Interviewer: The target is an archaeal OB domain-containing protein.

Target: MRQSKSTHRAKKTQAYRQKVSELVADSPVHRIELVLLRVYPRRMVYSDQYVGPVAAACGRDETGIVGVVLWNEQIEKVKVGDVLRIESGWCRSRNGELVVSTGKNGTMQILHR

Starting antibody Fv: VH: QVQLVQSGAEVKKPGSSVKVSCKASGGSISSSLISWVRQAPGQGLEWMGWIFPKRGITNYAQKFQGRVIITADESSNTAYMELNSLKSEDTAVYYCAKSAIDEGIYGPVLENVGMDIWGQGTMVTVSS VL: DIVLTQTPLSLPVSLGDQASISCRSSQSMLDSIGDSYLHWYLQKPGQSPKLLIYKVSNRASGVPDRFSGSGSGTDFTLKISRVEAEDLGVYFCSQEDTNDRSTFGAGTKLELK

The predicted pose of the binder on its target:
């Protein structure tokens, strides 16, 4: 019974779509949907947590513009103009700018091309 | 604090090889880039390549492709640079250096930025 | 390969002077989300290089606030507000490309008049 209650609450939370204007640094992002505006050249990262390519990107919704970080195969899957959904992601602030990504545990899907 | 101590000066003949060691203490070399940078007498700094010891991944400057071999031994916490087919213009001080780690835009994933810990340098003299 | 051109190559100063050293890159540095991988080092006579400034403007640990870095695109500057005797030596700018491959400028020798 406890397991099904936790699953139900998680699904309800994940159904809510956050807007760029509601993002808070260093906080989870349960679901956000963004139109991808630009993808910047990829860079290799060599660290304990991750070895592989990353790319910065820029996305928007009706409330604003936010940075996006794409990992590994995510970079090759996207094109400018795509509508992306990130679920169970993370929001960070670096140098005064907010950035969202899937983090280690989140997912990304392309809703519209 | 991480410290890097390099092997002693060497005098070599043209055509031979040299292998310089770089032993770390006060921290592991495994999770950051270890670069080799040389400086000919009276001249500037020249990056030769790096190794990411945890995965054994290397990257060499094009000028040194085919002549340089960079390795690491995690168990001894030591990096090595071997330069083959030595010429007189290879006379230089050879430095090892460990990259600084920073939380870039890609955090929480840490990235290597610059070289904040340097060995004392190893003079290699190539003369007939 | 990215070429870094430093000017001047020699900068004679009196103690207490302000000093300014330029580094110009042959290609625009990667700064798509506000990061450019351009760094400054000081090498004192007989010593190994020491990192002063990383990513344009961030002072390394223990570096006095009289050192500051600035710039973007292709033009970068290191300034010393009041030169002290311990600041004498050769200053190098450097950059890292998207695969962490480095190049260095030729150096600027800061020396007493």
């Amino acid at each position: 019974m406890r397991q099904s209650k936790s699953t139900h609450r998680a699904k309800k939370t994940q159904a809510y779509r956050q807007k760029v204007s509601e993002l808070v640094a260093d906080s989870p992002v349960h679901r956000i949907e963004l139109v991808l505006l630009r993808v910047y050249p990829r860079r290799m990262v060599y660290s304990d947590q991750y070895v592989g390519p990353v790319a910065a990107a820029c996305g928007r919704d009706e409330t604003g513009i936010v940075g996006v970080v794409l990992w590994n195969e995510q970079i090759e899957k996207v094109k400018v103009g795509d509508v992306l959904r990130i679920e169970s992601g993370w929001c960070r602030s670096r140098n005064g700018e907010l950035v969202v990504s899937t983090g280690k545990n989140g997912t990304m899907q392309i809703l519209h091309r | 604090q991480v410290q890097l101590v390099q092997s002693g000066a060497e005098v070599k003949k043209p055509g031979s090889s040299v292998k310089v060691s770089c032993k770390a203490s006060g921290g592991s070399i495994s999770s950051s880039l270890i670069s080799w940078v040389r400086q000919a007498p009276g001249q500037g700094l020249e990056w030769m390549g790096w190794i990411f010891p945890k995965r054994g991944i290397t990257n060499y400057a094009q000028k040194f492709q085919g002549r340089v071999i960079i390795t690491a031994d995690e168990s001894s916490n030591t990096a090595y640079m071997e330069l083959n087919s030595l010429k007189s213009e290879d006379t230089a001080v050879y430095y090892c250096a460990k990259s600084a780690i920073d939380e870039g835009i890609y955090g929480p994933v840490l990235e290597n930025v610059g070289m904040d810990i340097w060995g004392q340098g190893t003079m290699v003299t190539v003369s007939s | 390969d990215i070429v870094l051109t430093q000017t001047p190559l020699s900068l004679p100063v009196s103690l207490g002077d302000q000093a300014s050293i330029s580094c110009r890159s042959s290609q625009s540095m990667l700064d798509s989300i506000g990061d450019s991988y351009l760094h400054w080092y000081l090498q004192k006579p007989g010593q190994s290089p020491k990192l002063l400034i990383y990513k344009v403007s961030n002072r390394a640990s223990g570096v006095p606030d009289r050192f500051s870095g600035s710039g973007s695109g292709t033009d970068f500057t290191l300034k010393i507000s009041r030169v002290e005797a311990e600041d004498l030596g050769v200053y190098f700018c450097s950059q890292e490309d998207t695969n962490d491959r480095s190049t260095f400028g030729a150096g600027t020798k800061l020396e007493l008049k």

Where is the site?

Designer: On strands and loops around target R43 to V51, with W71, R92 and R94. Numbering is sequential along each chain; residues marked heavy or light are the antibody's, the rest the target's. All structures and binding outcomes here are predictions from modelled interfaces, not measurements.

Interviewer: What do light L30I and D100W do?

Designer: Predicted binding is essentially unchanged, so the start remains the incumbent. Light W100 trades a salt bridge with R43 for packing against R43 and Y46 and a hydrogen bond to M44's backbone, perhaps an even exchange. Neither side chain at light 30 makes lasting contact.

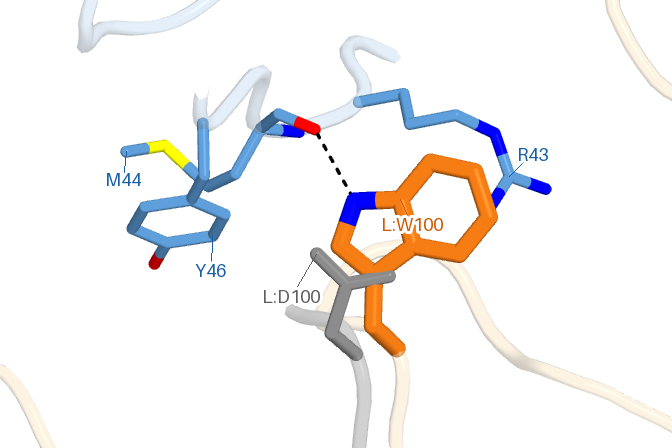
Light D100W near R43, M44 and Y46, with the old side chain gray, the new orange and the target blue. Only one of the repeated predictions is pictured each time, with dashes for its possible hydrogen bonds; the description keeps to bonds found in a majority of the models.

Interviewer: And light D35E with T98V?

Designer: This mutant underperforms badly in silico. Light T98 lay against R43 and bonded backbone to backbone with M44, while light D35 had no stable contact. The new pose is too uncertain to explain the drop.

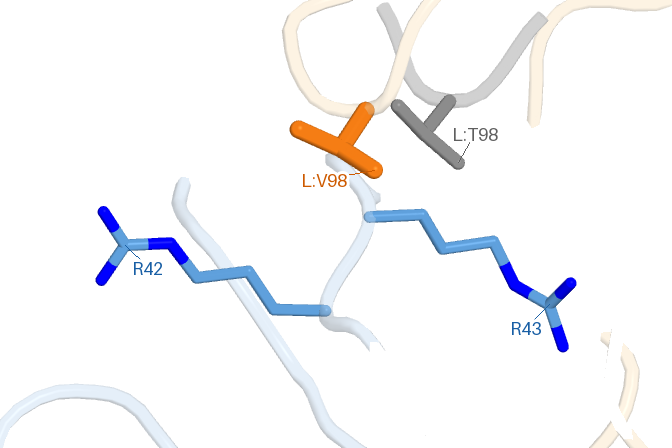
Light T98V near R42 and R43.

Interviewer: Heavy N112Q and light G34A?

Designer: Predicted binding is improved, making this the incumbent. Heavy Q112, in CDR-H3, keeps the hydrogen bond to Y46's backbone, and light A34's methyl adds contact with Y40. Heavy Y106 also leaves V69 for R43 and A55. Either swap could be responsible.

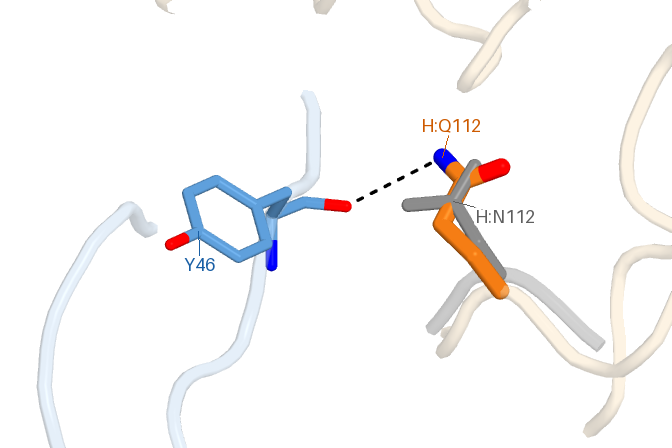
Heavy N112Q near Y46.

Interviewer: What about heavy R55K with light D100Q?

Designer: The pair outperforms the incumbent in silico and is kept. Heavy K55, in CDR-H2, only grazes V51, where arginine packed. Light Q100 gives up the R43 salt bridge to rest against Y46. As with tryptophan there, the charge appears dispensable.

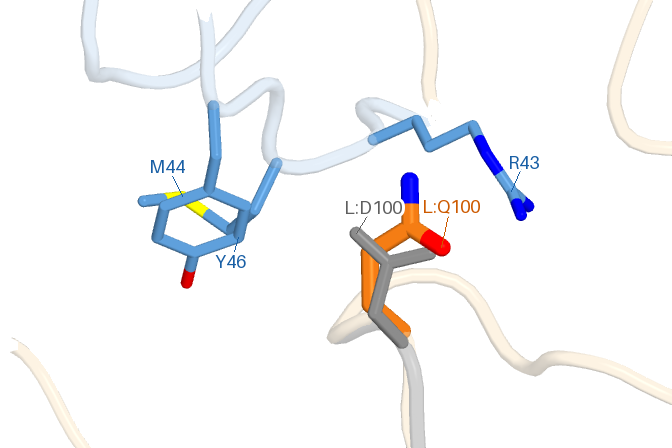
Light D100Q near R43, M44 and Y46.

Interviewer: Heavy F52L and V109Q, plus light S102T?

Designer: Predicted binding is improved, and all three carry forward. The smaller heavy L52 keeps Y46 and S47 but releases V51. Heavy I57 now covers V51, and heavy K55 hydrogen-bonds to D48's backbone, so this loop may fit better. Heavy 109 leaves Y50 and W71 to brush S47 and Q49; light 102 stays out of contact.

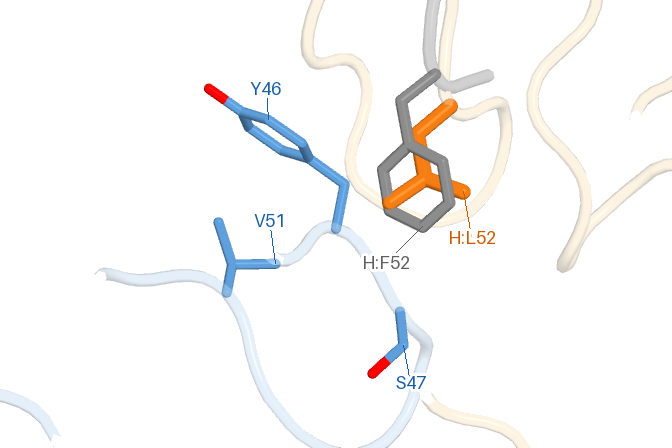
Heavy F52L near Y46, S47 and V51.

Interviewer: How do light Y37N and T98Y fare?

Designer: They underperform by a wide margin in silico. Light Y98 keeps the M44 bond and adds packing on P41 and R43, but the short light N37 hardly reaches R43. Aromatic rings stack well against arginine, so losing that one may hurt.

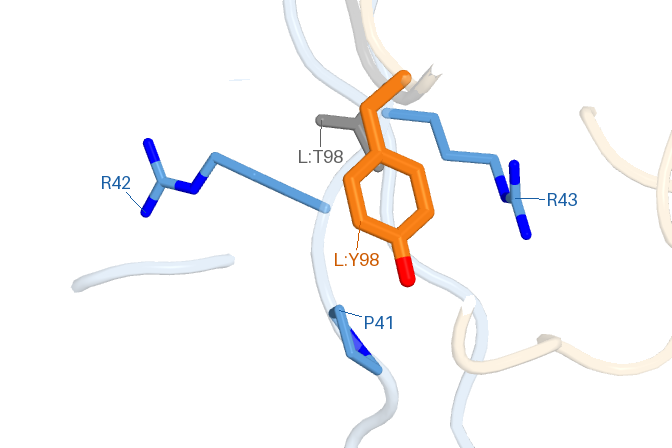
Light T98Y near P41, R42 and R43.

Interviewer: Heavy K55I, with light D31V and K55Y?

Designer: Predicted binding is sharply reduced. The pose shifts, and isoleucine's side chain cannot replace heavy K55's hydrogen bond to D48. Light 31 remains marginal near Y40. Light Y55 removes a positive charge beside R94, but any relief is apparently outweighed.

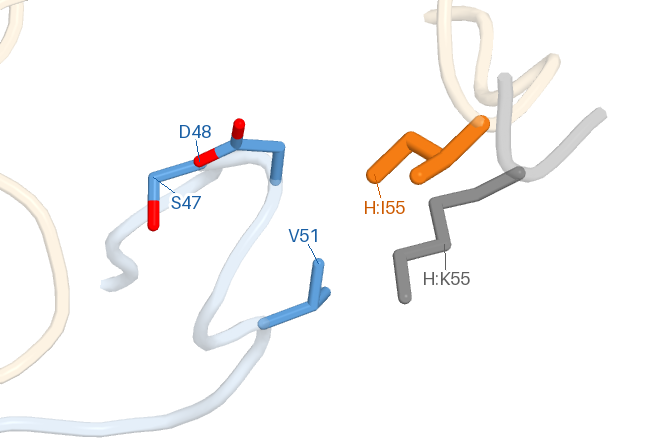
Heavy K55I near S47, D48 and V51.

Interviewer: Heavy L33Y and light S32D?

Designer: They underperform in silico. Heavy Y33 packs against Y46, which leucine only skimmed, and light 32 gains a salt bridge with R38. But heavy Q112's bond to Y46 and heavy K55's contact with V51 disappear, possibly costing more.

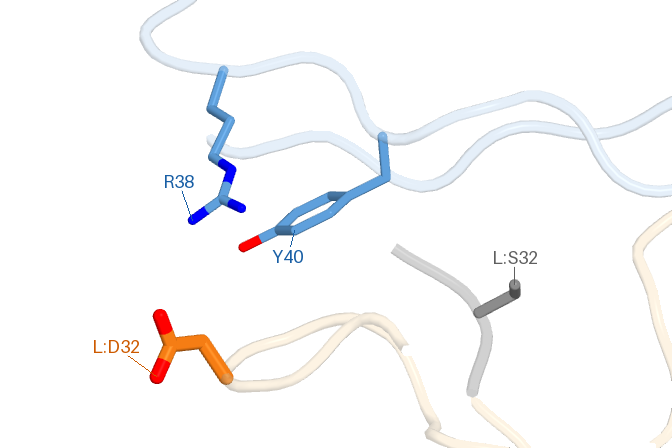
Light S32D near R38 and Y40, with the old binder overlaid on the new pose.

Interviewer: Heavy G104A and light D31T?

Designer: Predicted binding is greatly reduced. Heavy 104's backbone bond moves from R92 to R94, and heavy I105 loses R92 and A56. Glycine may permit a backbone shape that larger residues resist, though light T31, still only brushing the target, could contribute.

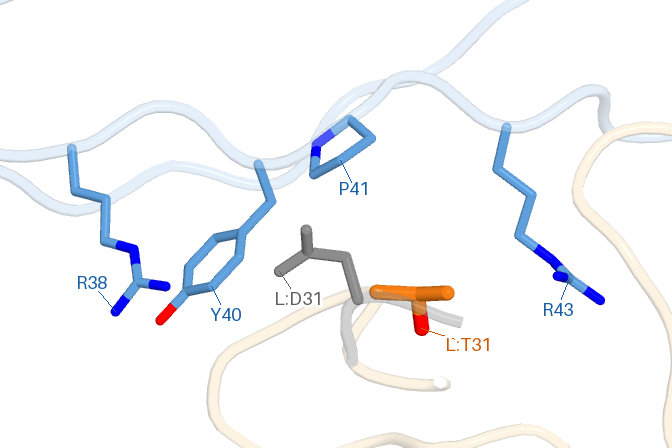
Light D31T near R38, Y40, P41 and R43.

Interviewer: What happens with heavy L110D and light E96L?

Designer: The mutant underperforms in silico. Heavy L110 rested on Q49 and W71; aspartate, a poor partner for an aromatic face, leaves both. Light 96 also loses its backbone bond to R43.

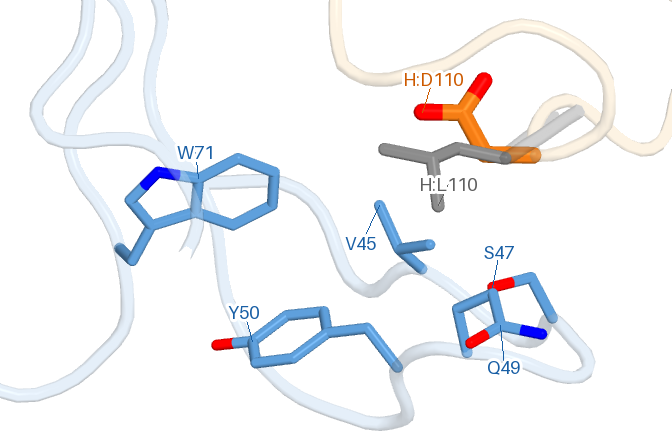
Heavy L110D near V45, S47, Q49, Y50 and W71.

Interviewer: Heavy G104W, Y106F and L110I?

Designer: Predicted binding is much reduced. Heavy W104 keeps its R92 bond and takes over R43, V54 and A56 from heavy 106, which moves toward Y50 and W71. Heavy I110 loses contact. The bulky tryptophan may be displacing a well-seated loop.

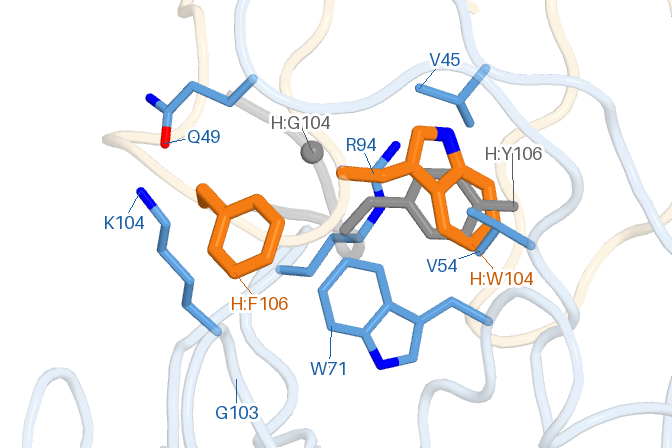
Heavy Y106F and G104W near V45, Q49, V54, W71, R94, G103 and K104, with the old binder overlaid on the new pose.

Interviewer: Heavy W50M and I105V, with light S32W?

Designer: These underperform severely in silico. Heavy M50 still meets Y46, without a ring to offer. The shorter heavy V105 keeps V99 but loses A56 and the R92 bond. Light W32, replacing an uninvolved serine, spreads from Y40 to A56, perhaps crowding CDR-H3.

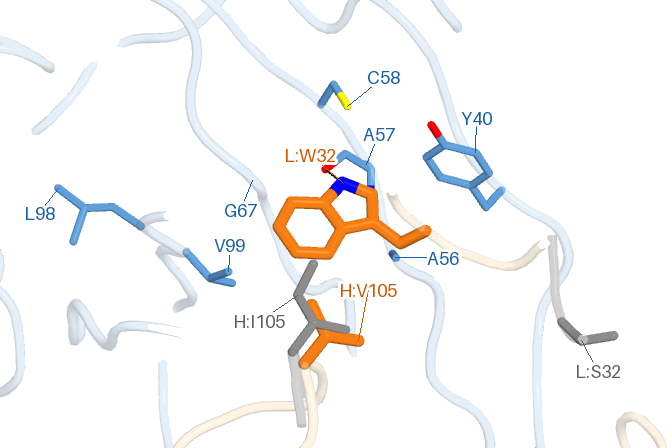
Light S32W and heavy I105V near Y40, A56, A57, C58, G67, L98 and V99, with the old binder overlaid on the new pose.

Interviewer: And heavy I105V with heavy G107S and light D31I?

Designer: Predicted binding is reduced. Heavy V105 now holds no stable contact, suggesting isoleucine's extra reach matters. Heavy 107 drifts from R92 toward S47 and W71, and light 31 stays peripheral.

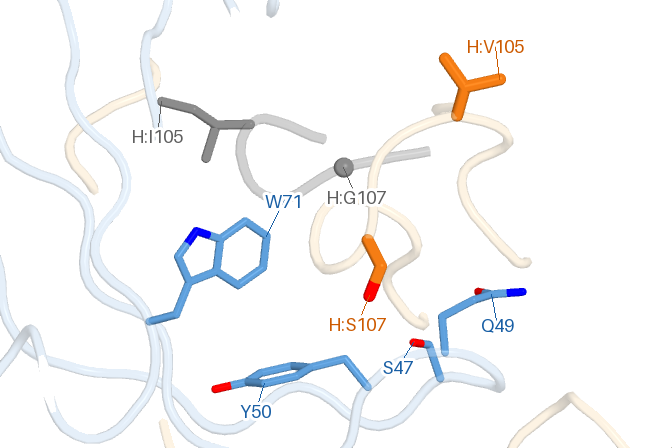
Heavy I105V and G107S near S47, Q49, Y50 and W71, with the old binder overlaid on the new pose.

Interviewer: Heavy L52F, K55L and G107Y?

Designer: The trio underperforms heavily in silico. Heavy F52 regains V51 as heavy I57 loses it, and heavy Y107 packs against R92, which glycine only grazed. Heavy L55 keeps V51 but, like isoleucine, forfeits the D48 bond, a plausible cost.

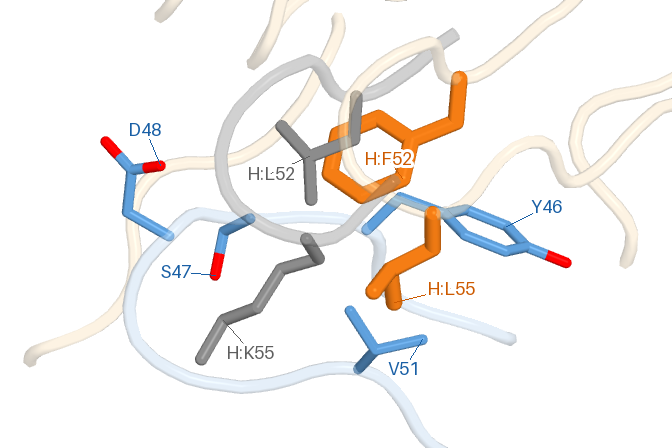
Heavy L52F and K55L near Y46, S47, D48 and V51.

Interviewer: What of heavy P108D and light N99V?

Designer: Predicted binding is steeply reduced. Light 99 moves from brushing M44 to packing there, but heavy 108 abandons R92, despite aspartate's opposite charge. Heavy I105 loses its R92 bond too, so proline's rigidity may brace the loop.

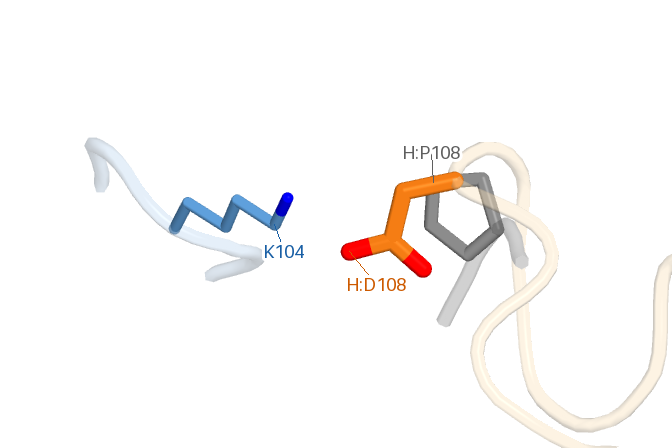
Heavy P108D near K104, with the old binder overlaid on the new pose.

Interviewer: Heavy I57D, L110I and Q112P?

Designer: In silico, they underperform by a long way. Heavy D57 largely withdraws from Y46 and V51, hydrophobic neighbours ill suited to a charge. Heavy I110 again misses W71, and heavy P112 touches Y46 but cannot donate a hydrogen bond. Bonds to D48 vanish too.

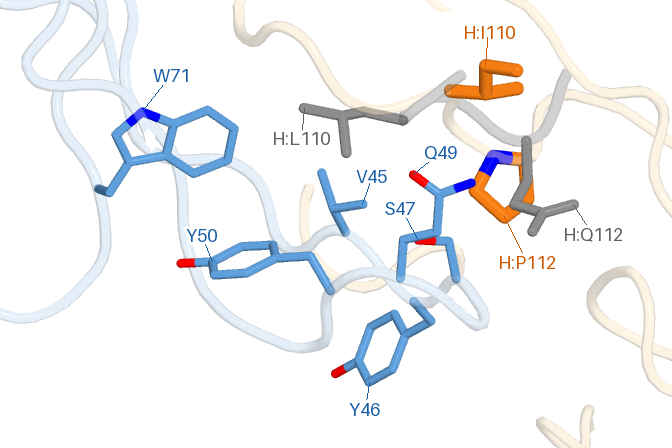
Heavy L110I and Q112P near V45, Y46, S47, Q49, Y50 and W71.

Interviewer: Heavy P108W and light K55M?

Designer: Predicted binding is reduced. Light M55 removes the like charge near R94, but heavy W108 leaves R92 for W71, G103 and K104. Heavy I105's R92 bond goes again, consistent with proline shaping the loop.

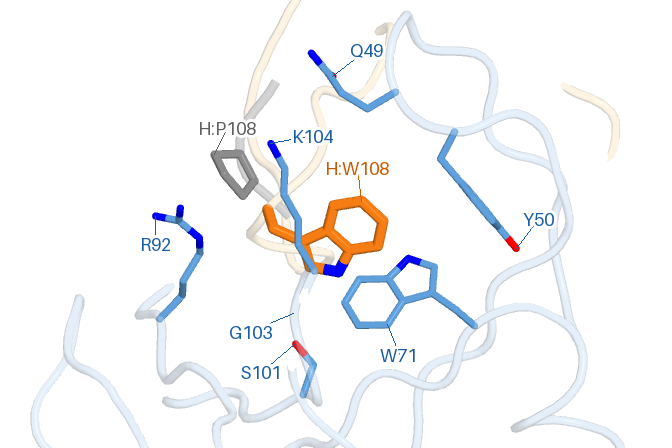
Heavy P108W near Q49, Y50, W71, R92, S101, G103 and K104, with the old binder overlaid on the new pose.

Interviewer: Which design comes out best?

Designer: The one carrying heavy F52L, R55K, V109Q and N112Q with light G34A, D100Q and S102T. It far outperforms the start in silico, with a confidently modelled interface.

Final design: VH: QVQLVQSGAEVKKPGSSVKVSCKASGGSISSSLISWVRQAPGQGLEWMGWILPKKGITNYAQKFQGRVIITADESSNTAYMELNSLKSEDTAVYYCAKSAIDEGIYGPQLEQVGMDIWGQGTMVTVSS VL: DIVLTQTPLSLPVSLGDQASISCRSSQSMLDSIADSYLHWYLQKPGQSPKLLIYKVSNRASGVPDRFSGSGSGTDFTLKISRVEAEDLGVYFCSQEDTNQRTTFGAGTKLELK

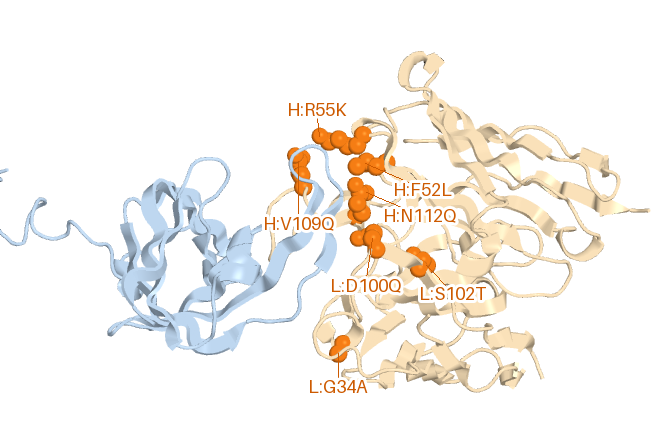
The final complex, target pale blue and binder pale orange, with side chains changed from the start as orange spheres.

Interviewer: What does this target want from a binder?

Designer: The swaps come in groups, so individual preferences are inferences. The predictions favor surrounding Y46 with hydrophobic heavy W50, L52 and I57 and neutral light Q100, with an amide at heavy 112 bonding to its backbone. D48 suits polar donors, heavy S31 and K55. Around R43 and M44, they favor aromatic light Y37 and backbone bonds from light 96 to 98.

In CDR-H3, they favor acidic heavy E103 against R92, heavy G104 and P108 for loop shape, heavy I105 on A56 and V99, heavy Y106 across V54 to A56, and heavy L110 on W71.

They disfavor aspartate at hydrophobic contacts, aliphatic residues at heavy 55, replacing CDR-H3's glycines or proline, and gaining contacts at the edge while those with Y46, D48 or R92 slip away.